The target was a bacterial nucleoside diphosphate kinase regulator.

Target sequence: MTNRTIHITAPDMERLRTLIADLGGGPRGGGGGGSGDDRDRPYLAVLTTELARAVVVGQDEIPPDVVTMNSRVRLRDGRRTWIMTLVFPENADPEEGCISVLAPLGAAILGCRVGQSVRFRVPGGEERSCDILNILYQPEAAGDLHL

Starting binder sequence: SNDDDDEDLFFLLMLLIMNLGEMVRLSESDIDDLYFKAKRAVRNGREDDFLRELERRARRADPKKRRVYEKAYRFIEREFEEYRRRR

Co-folded model of the target and the binder:
Amino acid sequence: MTNRTIHITAPDMERLRTLIADLGGGPRGGGGGGSGDDRDRPYLAVLTTELARAVVVGQDEIPPDVVTMNSRVRLRDGRRTWIMTLVFPENADPEEGCISVLAPLGAAILGCRVGQSVRFRVPGGEERSCDILNILYQPEAAGDLHL
Amino acid sequence: SNDDDDEDLFFLLMLLIMNLGEMVRLSESDIDDLYFKAKRAVRNGREDDFLRELERRARRADPKKRRVYEKAYRFIEREFEEYRRRR
């Protein structure tokens, strides 16, 4: 088990905090009826915890090898590679490989760097790991700062 | 190899169903059940049973979730057709 530090752009952090608050899992939402929902959305709690200890950086300061929101990423699990785009839930689309940041794999790769391995829960309660091979598109590196 | 093709399909289904489950707010146990139904259907050559399950879920869902189930249905149907052609 390793203690990892994730890096998140300031705009992404603000949107993610708003998302979590709207779903009842943020700091203000924690006082509401959120305890019953933990069983139904365990990755919301995981994401909240990861964001609380994330390093926030400016959009012009985020390294190009960090997975940011809307990044298109190549991953590897053993012999198998695939491409996904990490998106906010309203843009999720399994057919287009657009995976919600609230899904286990999305929550696991946010803010991580090329070369890191991440772990995520799969059906049956096991964890799998995959490697971040490279980022095919990072909005910040491409100058697409208003996605 | 046939074993590699099965595992590739199961891996794809796993990722799709995990994403689908998040989008329509299934519990972890519901996601597990749905994935294992898909695997069982493929192993038994009863892929159409799983497609009917998605269709049933779409019919019971509100309009936003219904659209999500319908997209998943079309994608998985194509993947099942491709898988069967390779076998």

All structures and binding outcomes described here were computed predictions, not measurements.

The first design combined Phe11Glu, Glu28Gln and Phe36Thr, after which the binder was predicted to show a large loss in affinity relative to its parent, the starting design. In the parent, Phe11 on helix 1 lay against target Asp77, Arg80, Trp82 and Arg128. On helix 2, Glu28 formed a salt bridge with target Arg121, and Phe36 rested on target Pro123 and Gly124. The new binder could not be placed on the target with confidence. Losing aromatic surface and a charge pair together may explain this, but no single substitution could be blamed.

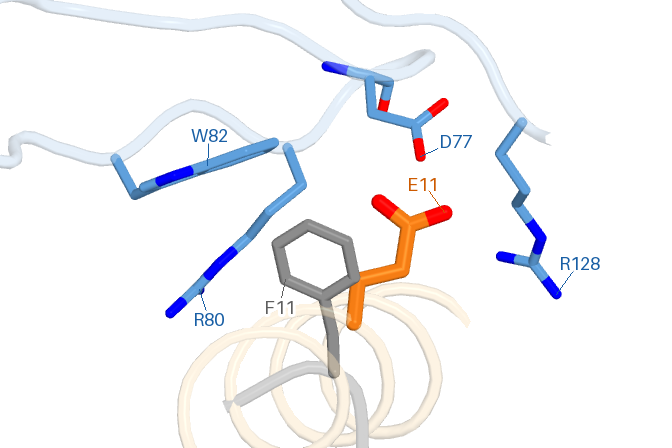
Phe11Glu beside target Asp77, Arg80, Trp82 and Arg128, with the old side chain in gray, the new one in orange and target residues in blue. Dashes in these pictures mark polar contacts in a single prediction; the text follows the consensus of the predictions, so the two can differ.

Bearing the Asp4Glu substitution, the binder was predicted to bind with essentially unchanged strength. Near the start of helix 1, the longer glutamate kept a backbone hydrogen bond and packing with target Arg79, but gave up the salt bridge. That charge pair apparently contributed little, and the parent was retained.

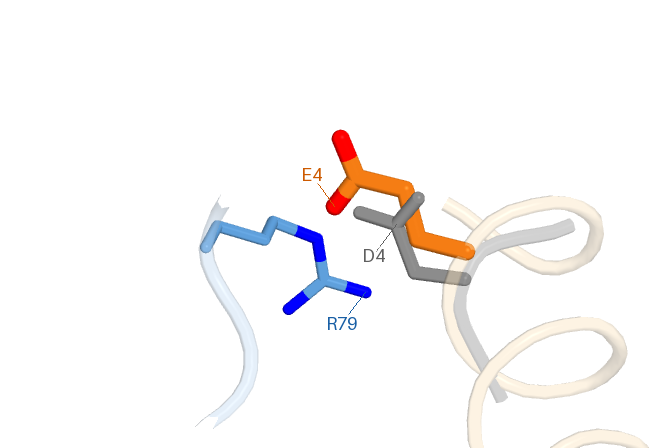
Asp4Glu beside target Arg79.

After Glu22Lys, the binder was expected to hold the target far more loosely than the parent did. Glu22, on helix 1, had paired with target Arg41 while lying against target Leu102 and Ala103. Lysine paired with target Asp40 instead and touched target Tyr43 and Ala103, and the binder's Arg25 also turned from Arg41 toward Asp40. Salt bridges were evidently not interchangeable here, and the substitution was dropped.

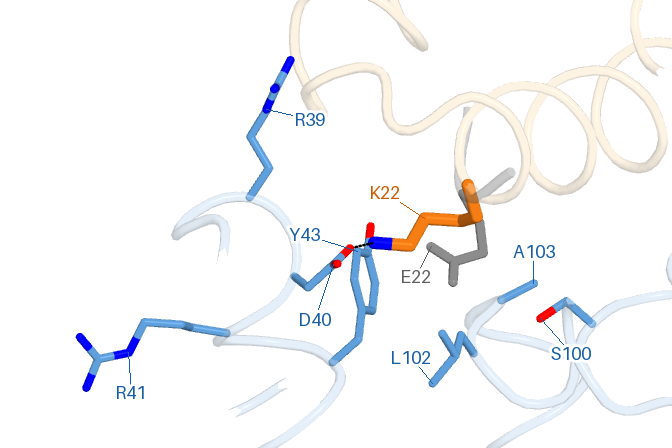
Glu22Lys among target Arg39, Asp40, Arg41, Tyr43, Leu102 and Ala103.

After Asp8Leu, the binder showed a steep loss in predicted affinity. Asp8, on helix 1, had formed salt bridges with target Arg79 and Arg80, whereas leucine merely leaned on Arg80. A carboxylate can offset the charge of neighboring arginines and a hydrocarbon cannot, which probably accounted for the loss. The aspartate stayed.

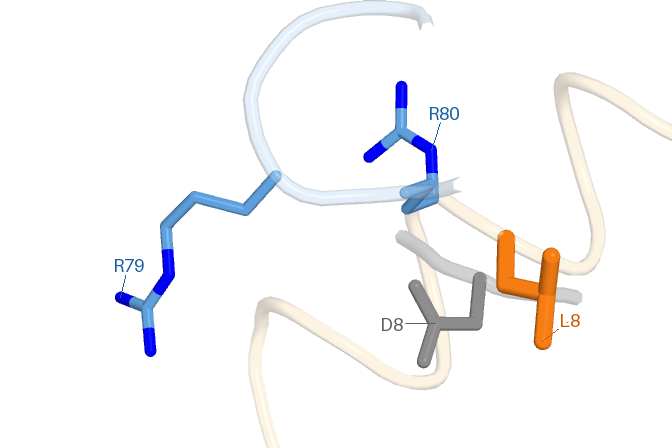
Asp8Leu beside target Arg79 and Arg80.

Bearing Met14Tyr, Leu16Met and Asn19Gly, all on helix 1, the binder was predicted to bind much less strongly. Tyr14 kept the methionine's contacts with target Val122 and Pro123, left target Arg128, and reached target Phe120 and Leu105, hydrogen bonding to the backbone of the latter. Met16 touched target Pro94 as leucine had. Gly19 lost the asparagine's packing on target Ile99 and its hydrogen bonds to the backbone of target Cys98 and Ser100. The binder also shifted on the target. Either the bulky tyrosine or the helix-weakening glycine could have been responsible, and the set was discarded.

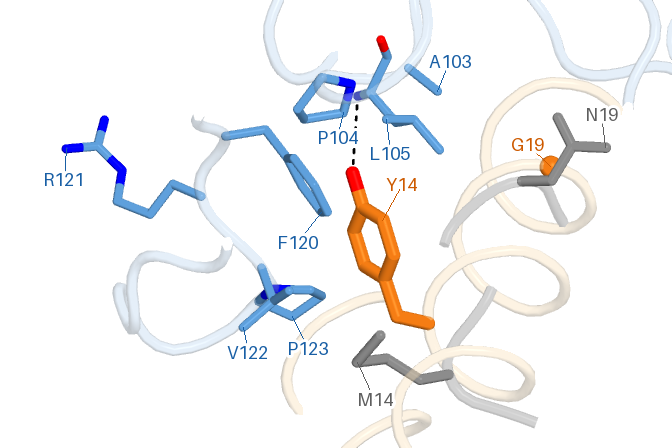
Met14Tyr and Asn19Gly, with target Leu105, Phe120, Val122 and Pro123.

After Asp32Leu, the modelled binder held the target more loosely than the parent did. Asp32, on helix 2, had formed a salt bridge with target Arg121 and a hydrogen bond to the backbone of target Gly124. Leucine lay against target Pro123 and Gly124 but could supply neither polar interaction. New packing by the binder's Phe11 and Leu15 on target Phe120 apparently did not compensate, so the parent stood.

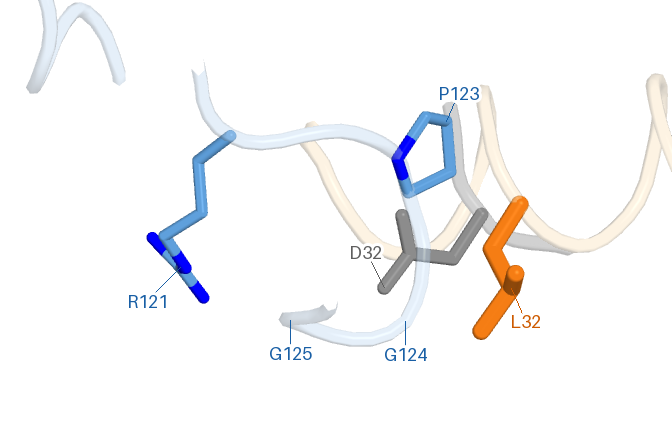
Asp32Leu beside target Arg121, Pro123 and Gly124.

After Glu7Met, Phe11Ile and Asp32Pro, the binder was computed to lose a great deal of affinity. No reliable placement on the target emerged, leaving only the old contacts to reason from. Glu7 had just grazed target Arg80, but Phe11 and Asp32 had both been well engaged. Isoleucine lacks a flat ring to set against target Trp82, and proline both removes the charge facing target Arg121 and tends to disrupt a helix. These possibilities could not be separated, and none of the substitutions was kept.

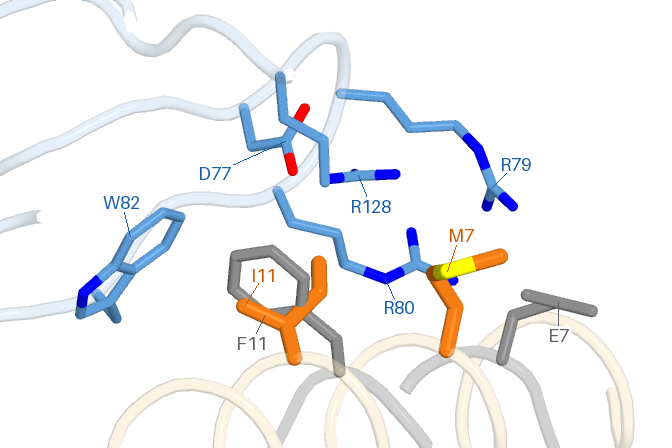
Phe11Ile and Glu7Met near target Asp77, Arg79, Arg80, Trp82 and Arg128.

Bearing the Ile31Thr substitution, the binder was predicted to bind more strongly. Ile31, on helix 2, had only brushed target Pro123, and threonine made no consistent contact with the target, so the local contacts did not explain the gain. Elsewhere, the binder's Leu15 met target Phe120 and its Ala72 met target Pro94, suggesting a small adjustment in how the helices sat. This design became the parent.

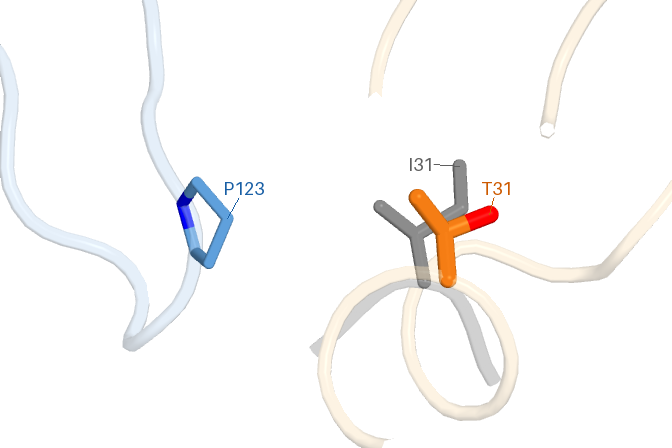
Ile31Thr beside target Pro123.

After Leu15Tyr, Leu16Asp and Arg74Lys, the binder was expected to hold the target about as tightly as the new parent did. Tyr15 kept the leucine's packing on target Trp82 and Phe120, adding contact with target Leu105 and a hydrogen bond to target Asp77. Asp16 no longer rested on target Pro94, and Lys74, on helix 4, lost the arginine's salt bridge with target Glu95. Gains and losses may have cancelled, or each may have been small. The parent was retained.

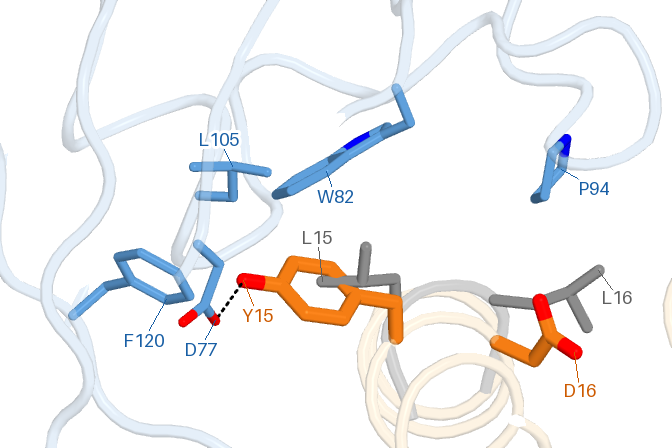
Leu15Tyr and Leu16Asp, with target Asp77, Trp82, Pro94, Leu105 and Phe120.

After Met14Ser, the binder showed parity with the parent in predicted affinity. Methionine had lain against target Val122, Pro123 and Arg128, while the short serine scarcely reached Val122 and Pro123. The binder's Met18, a helical turn away, picked up contacts with target Leu105 and Val122, perhaps making up the difference. A large side chain thus seemed dispensable at position 14, although the methionine stayed.

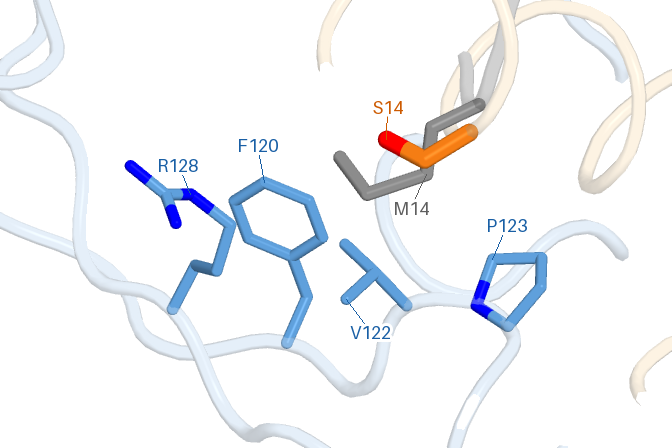
Met14Ser near target Phe120, Val122, Pro123 and Arg128.

Bearing Glu22Lys, now alongside Thr31, the binder was predicted to bind far less strongly. Lysine again traded the salt bridge with target Arg41 for one with target Asp40. This time it preserved the packing on both target Leu102 and Ala103, which pointed to the reversed charge as the likelier cause. Glu22 was retained.

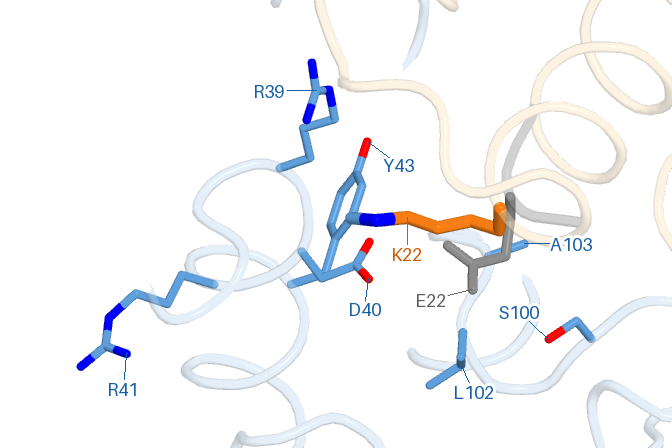
Glu22Lys with target Asp40, Arg41, Tyr43, Leu102 and Ala103.

After Phe11Glu alone, the modelled binder held the target far more loosely than the parent did. Glutamate formed a salt bridge with target Arg128 and still touched target Arg80, but it lost target Trp82 and brought a negative charge close to target Asp77. The flanking arginines made this site look suitable for an acid, yet it seemed to need a broad nonpolar face more. The substitution was dropped, having shown that this change was costly even without its earlier companions.

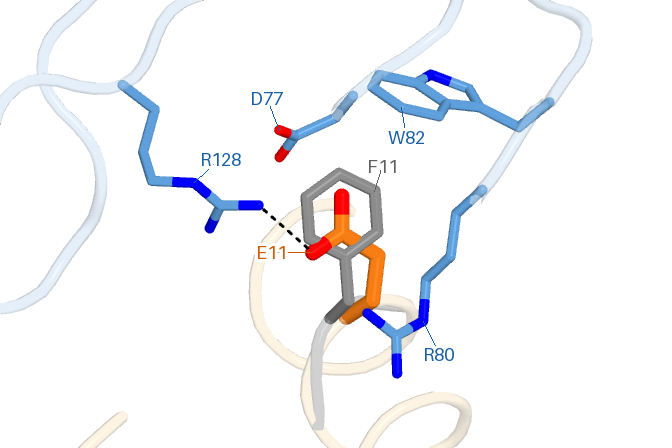
Phe11Glu among target Asp77, Arg80, Trp82 and Arg128.

After Asn19Ile, the binder was predicted to show a gain in affinity over the parent. Isoleucine gave up the hydrogen bonds to the backbone of target Cys98 and Ser100 and nestled against target Pro94 and Ile99. The binder's Met18 also gained contact with target Leu105 and Val122. A buried amide must shed its water, so its hydrogen bonds can yield little net benefit, and a nonpolar side chain probably suited these neighbors better. This design became the parent, carrying Thr31 and Ile19.

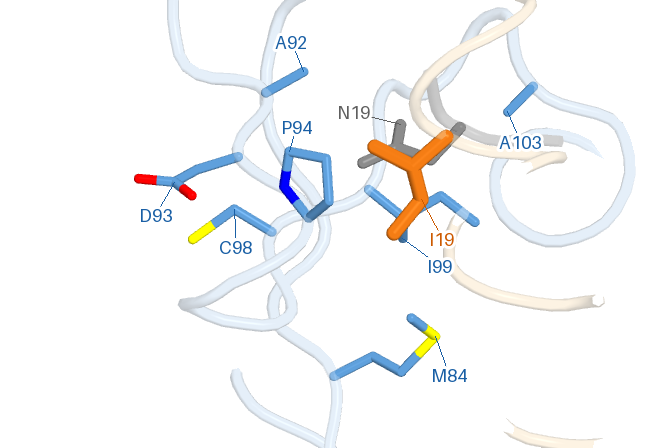
Asn19Ile among target Met84, Pro94, Cys98 and Ile99.

Bearing Phe11Gln, Asp32Ala and Tyr35Phe, the binder was computed to bind much less strongly. Gln11 still touched target Arg80 and Trp82 but lost target Asp77. Ala32 lacked the salt bridge to target Arg121 and the hydrogen bond to target Gly124, while Phe35 lay on target Pro123 as tyrosine had. The earlier single substitutions made positions 11 and 32 the likely sources of the loss, though their shares were unknown. The set was discarded.

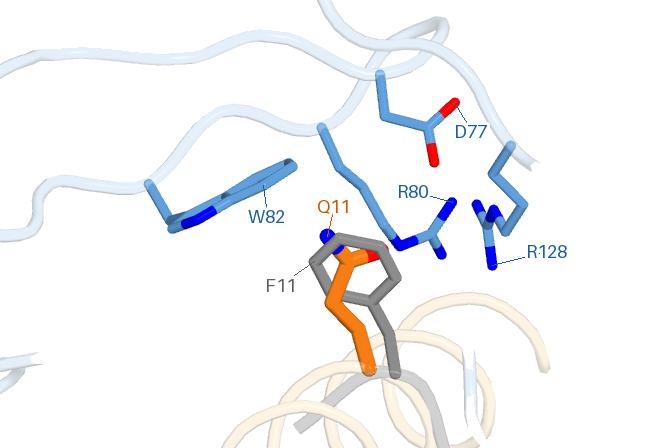
Phe11Gln among target Asp77, Arg80, Trp82 and Arg128.

After Asp4Glu, Met23Ala and Phe75Arg, the binder was expected to hold the target more tightly than the parent did. Glu4 lost the salt bridge with target Arg79, and Ala23 withdrew from target Pro94, only skimming target Ala92. On helix 4, Arg75 kept the phenylalanine's packing on target Glu95 and added a hydrogen bond to its backbone. The binder's Ile19 also extended its contacts to target Met84 and Gly97. Asp4Glu had been neutral by itself, so the new hydrogen bond or the room left by alanine offered likelier explanations, but neither was isolated. All three substitutions passed into the new parent.

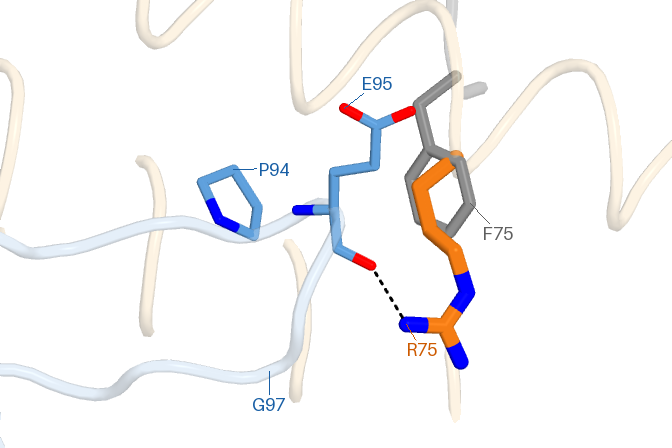
Phe75Arg beside target Pro94, Glu95 and Gly97.

After Tyr35Phe alone, the binder showed about the same predicted affinity as the parent. Either ring, projecting from helix 2, lay against target Pro123, so the hydroxyl appeared to add little. The tyrosine stayed.

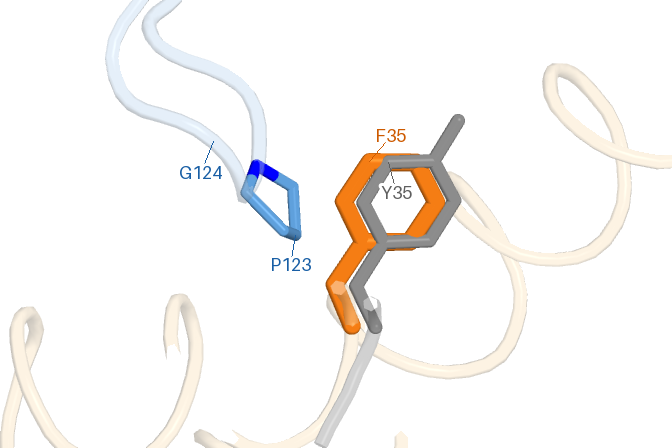
Tyr35Phe beside target Pro123 and Gly124.

Bearing the Arg75Asn substitution, the binder was predicted to bind far less strongly. Asparagine still touched target Glu95 but lost the hydrogen bond to its backbone. Phenylalanine had also lacked that bond, so the size of the loss may additionally reflect asparagine's short reach and weaker preference for helices. Arg75 was retained.

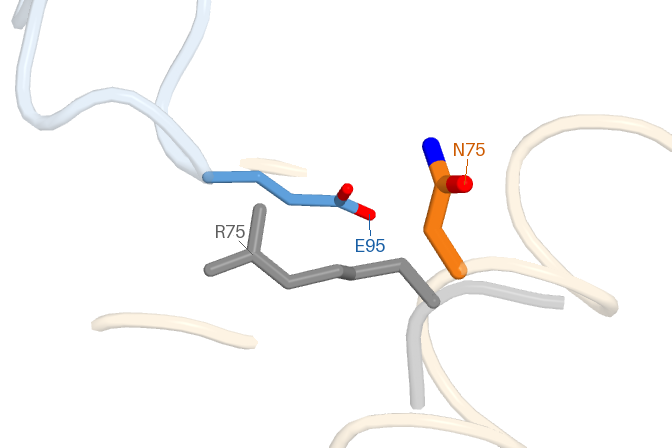
Arg75Asn beside target Glu95, with the old binder superimposed on the new pose.

After Arg25Glu, the modelled binder held the target far more loosely than the parent did. Arg25, in the loop between helices 1 and 2, had lain against target Arg41 despite their like charges. Glutamate replaced that packing with a salt bridge, an apparent improvement, so the contacts did not readily explain the result. Arginines can stack on one another, and a new acid near the binder's own Glu22 might have been unfavorable, but both ideas were conjecture. The parent stood.

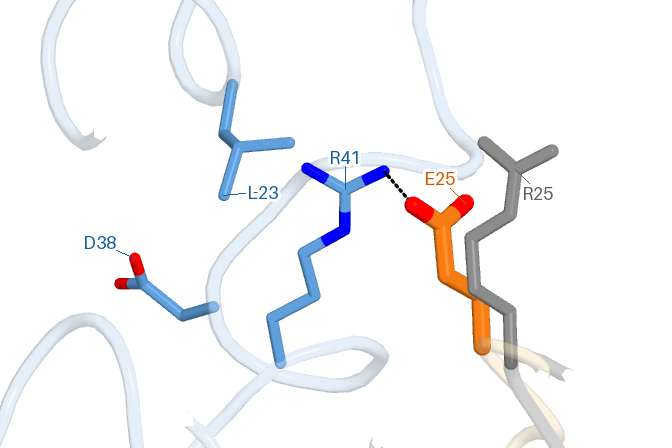
Arg25Glu near target Leu23, Asp38 and Arg41.

After Arg78Tyr, the binder was predicted to show roughly the parent's affinity. Tyrosine lost the salt bridge from helix 4 to target Glu95 and made no lasting contact of its own. The binder's Arg74 and Arg75 also engaged Glu95 in the parent, which may have made Arg78 redundant. The substitution was not adopted.

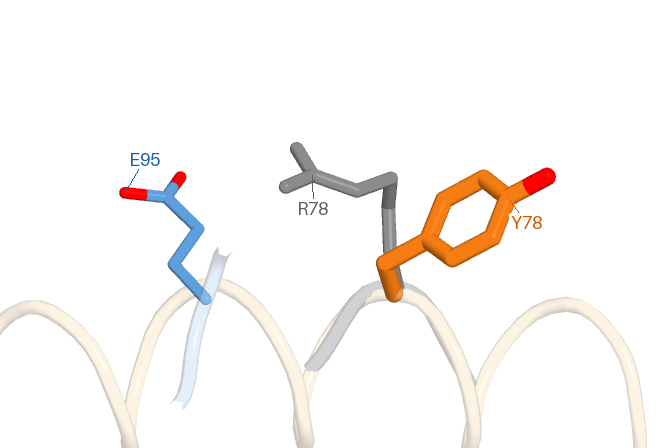
Arg78Tyr beside target Glu95.

The best design overall therefore carried Asp4Glu, Asn19Ile, Met23Ala, Ile31Thr and Phe75Arg. It was predicted to bind far more strongly than the starting design, with a confidently modelled interface.

Final binder sequence: SNDEDDEDLFFLLMLLIMILGEAVRLSESDTDDLYFKAKRAVRNGREDDFLRELERRARRADPKKRRVYEKAYRRIEREFEEYRRRR

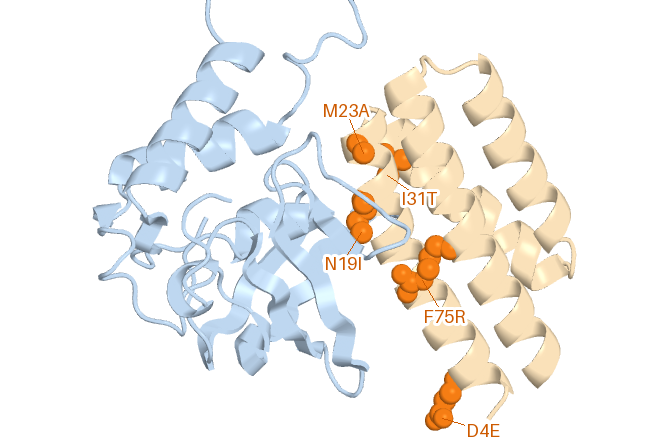
The final complex, with the target in pale blue, the binder in pale orange and side chains that differ from the start as orange spheres.

Taken together, the predictions favored a nonpolar center on helix 1. Position 11 did best with phenylalanine against target Trp82 and its charged neighbors, and position 19 with isoleucine among target Met84, Pro94 and Ile99. Between them, the binder's Met18 lay against target Pro104, Leu105, Phe120, Val122 and Pro123, although it was never varied.

Around that center, the predictions favored acids facing the target's arginines: Asp8 at Arg79 and Arg80, Glu22 at Arg41, and Asp32 at Arg121 and the Gly124 backbone. They also favored the binder's Arg75 reaching the backbone of target Glu95 and, for less clear reasons, arginine at position 25 and threonine at position 31. Binder positions 4, 14, 35 and 78 tolerated the single substitutions tried.

The changes to avoid, on these predictions, were replacing Phe11 with an acid, exchanging Asp8 or Asp32 for a hydrocarbon, shortening Arg75 to asparagine, and reversing the charge at position 22 or 25. At positions 11, 22 and 25, a new salt bridge accompanied a large predicted loss, so a charge pair had to be judged against what it displaced.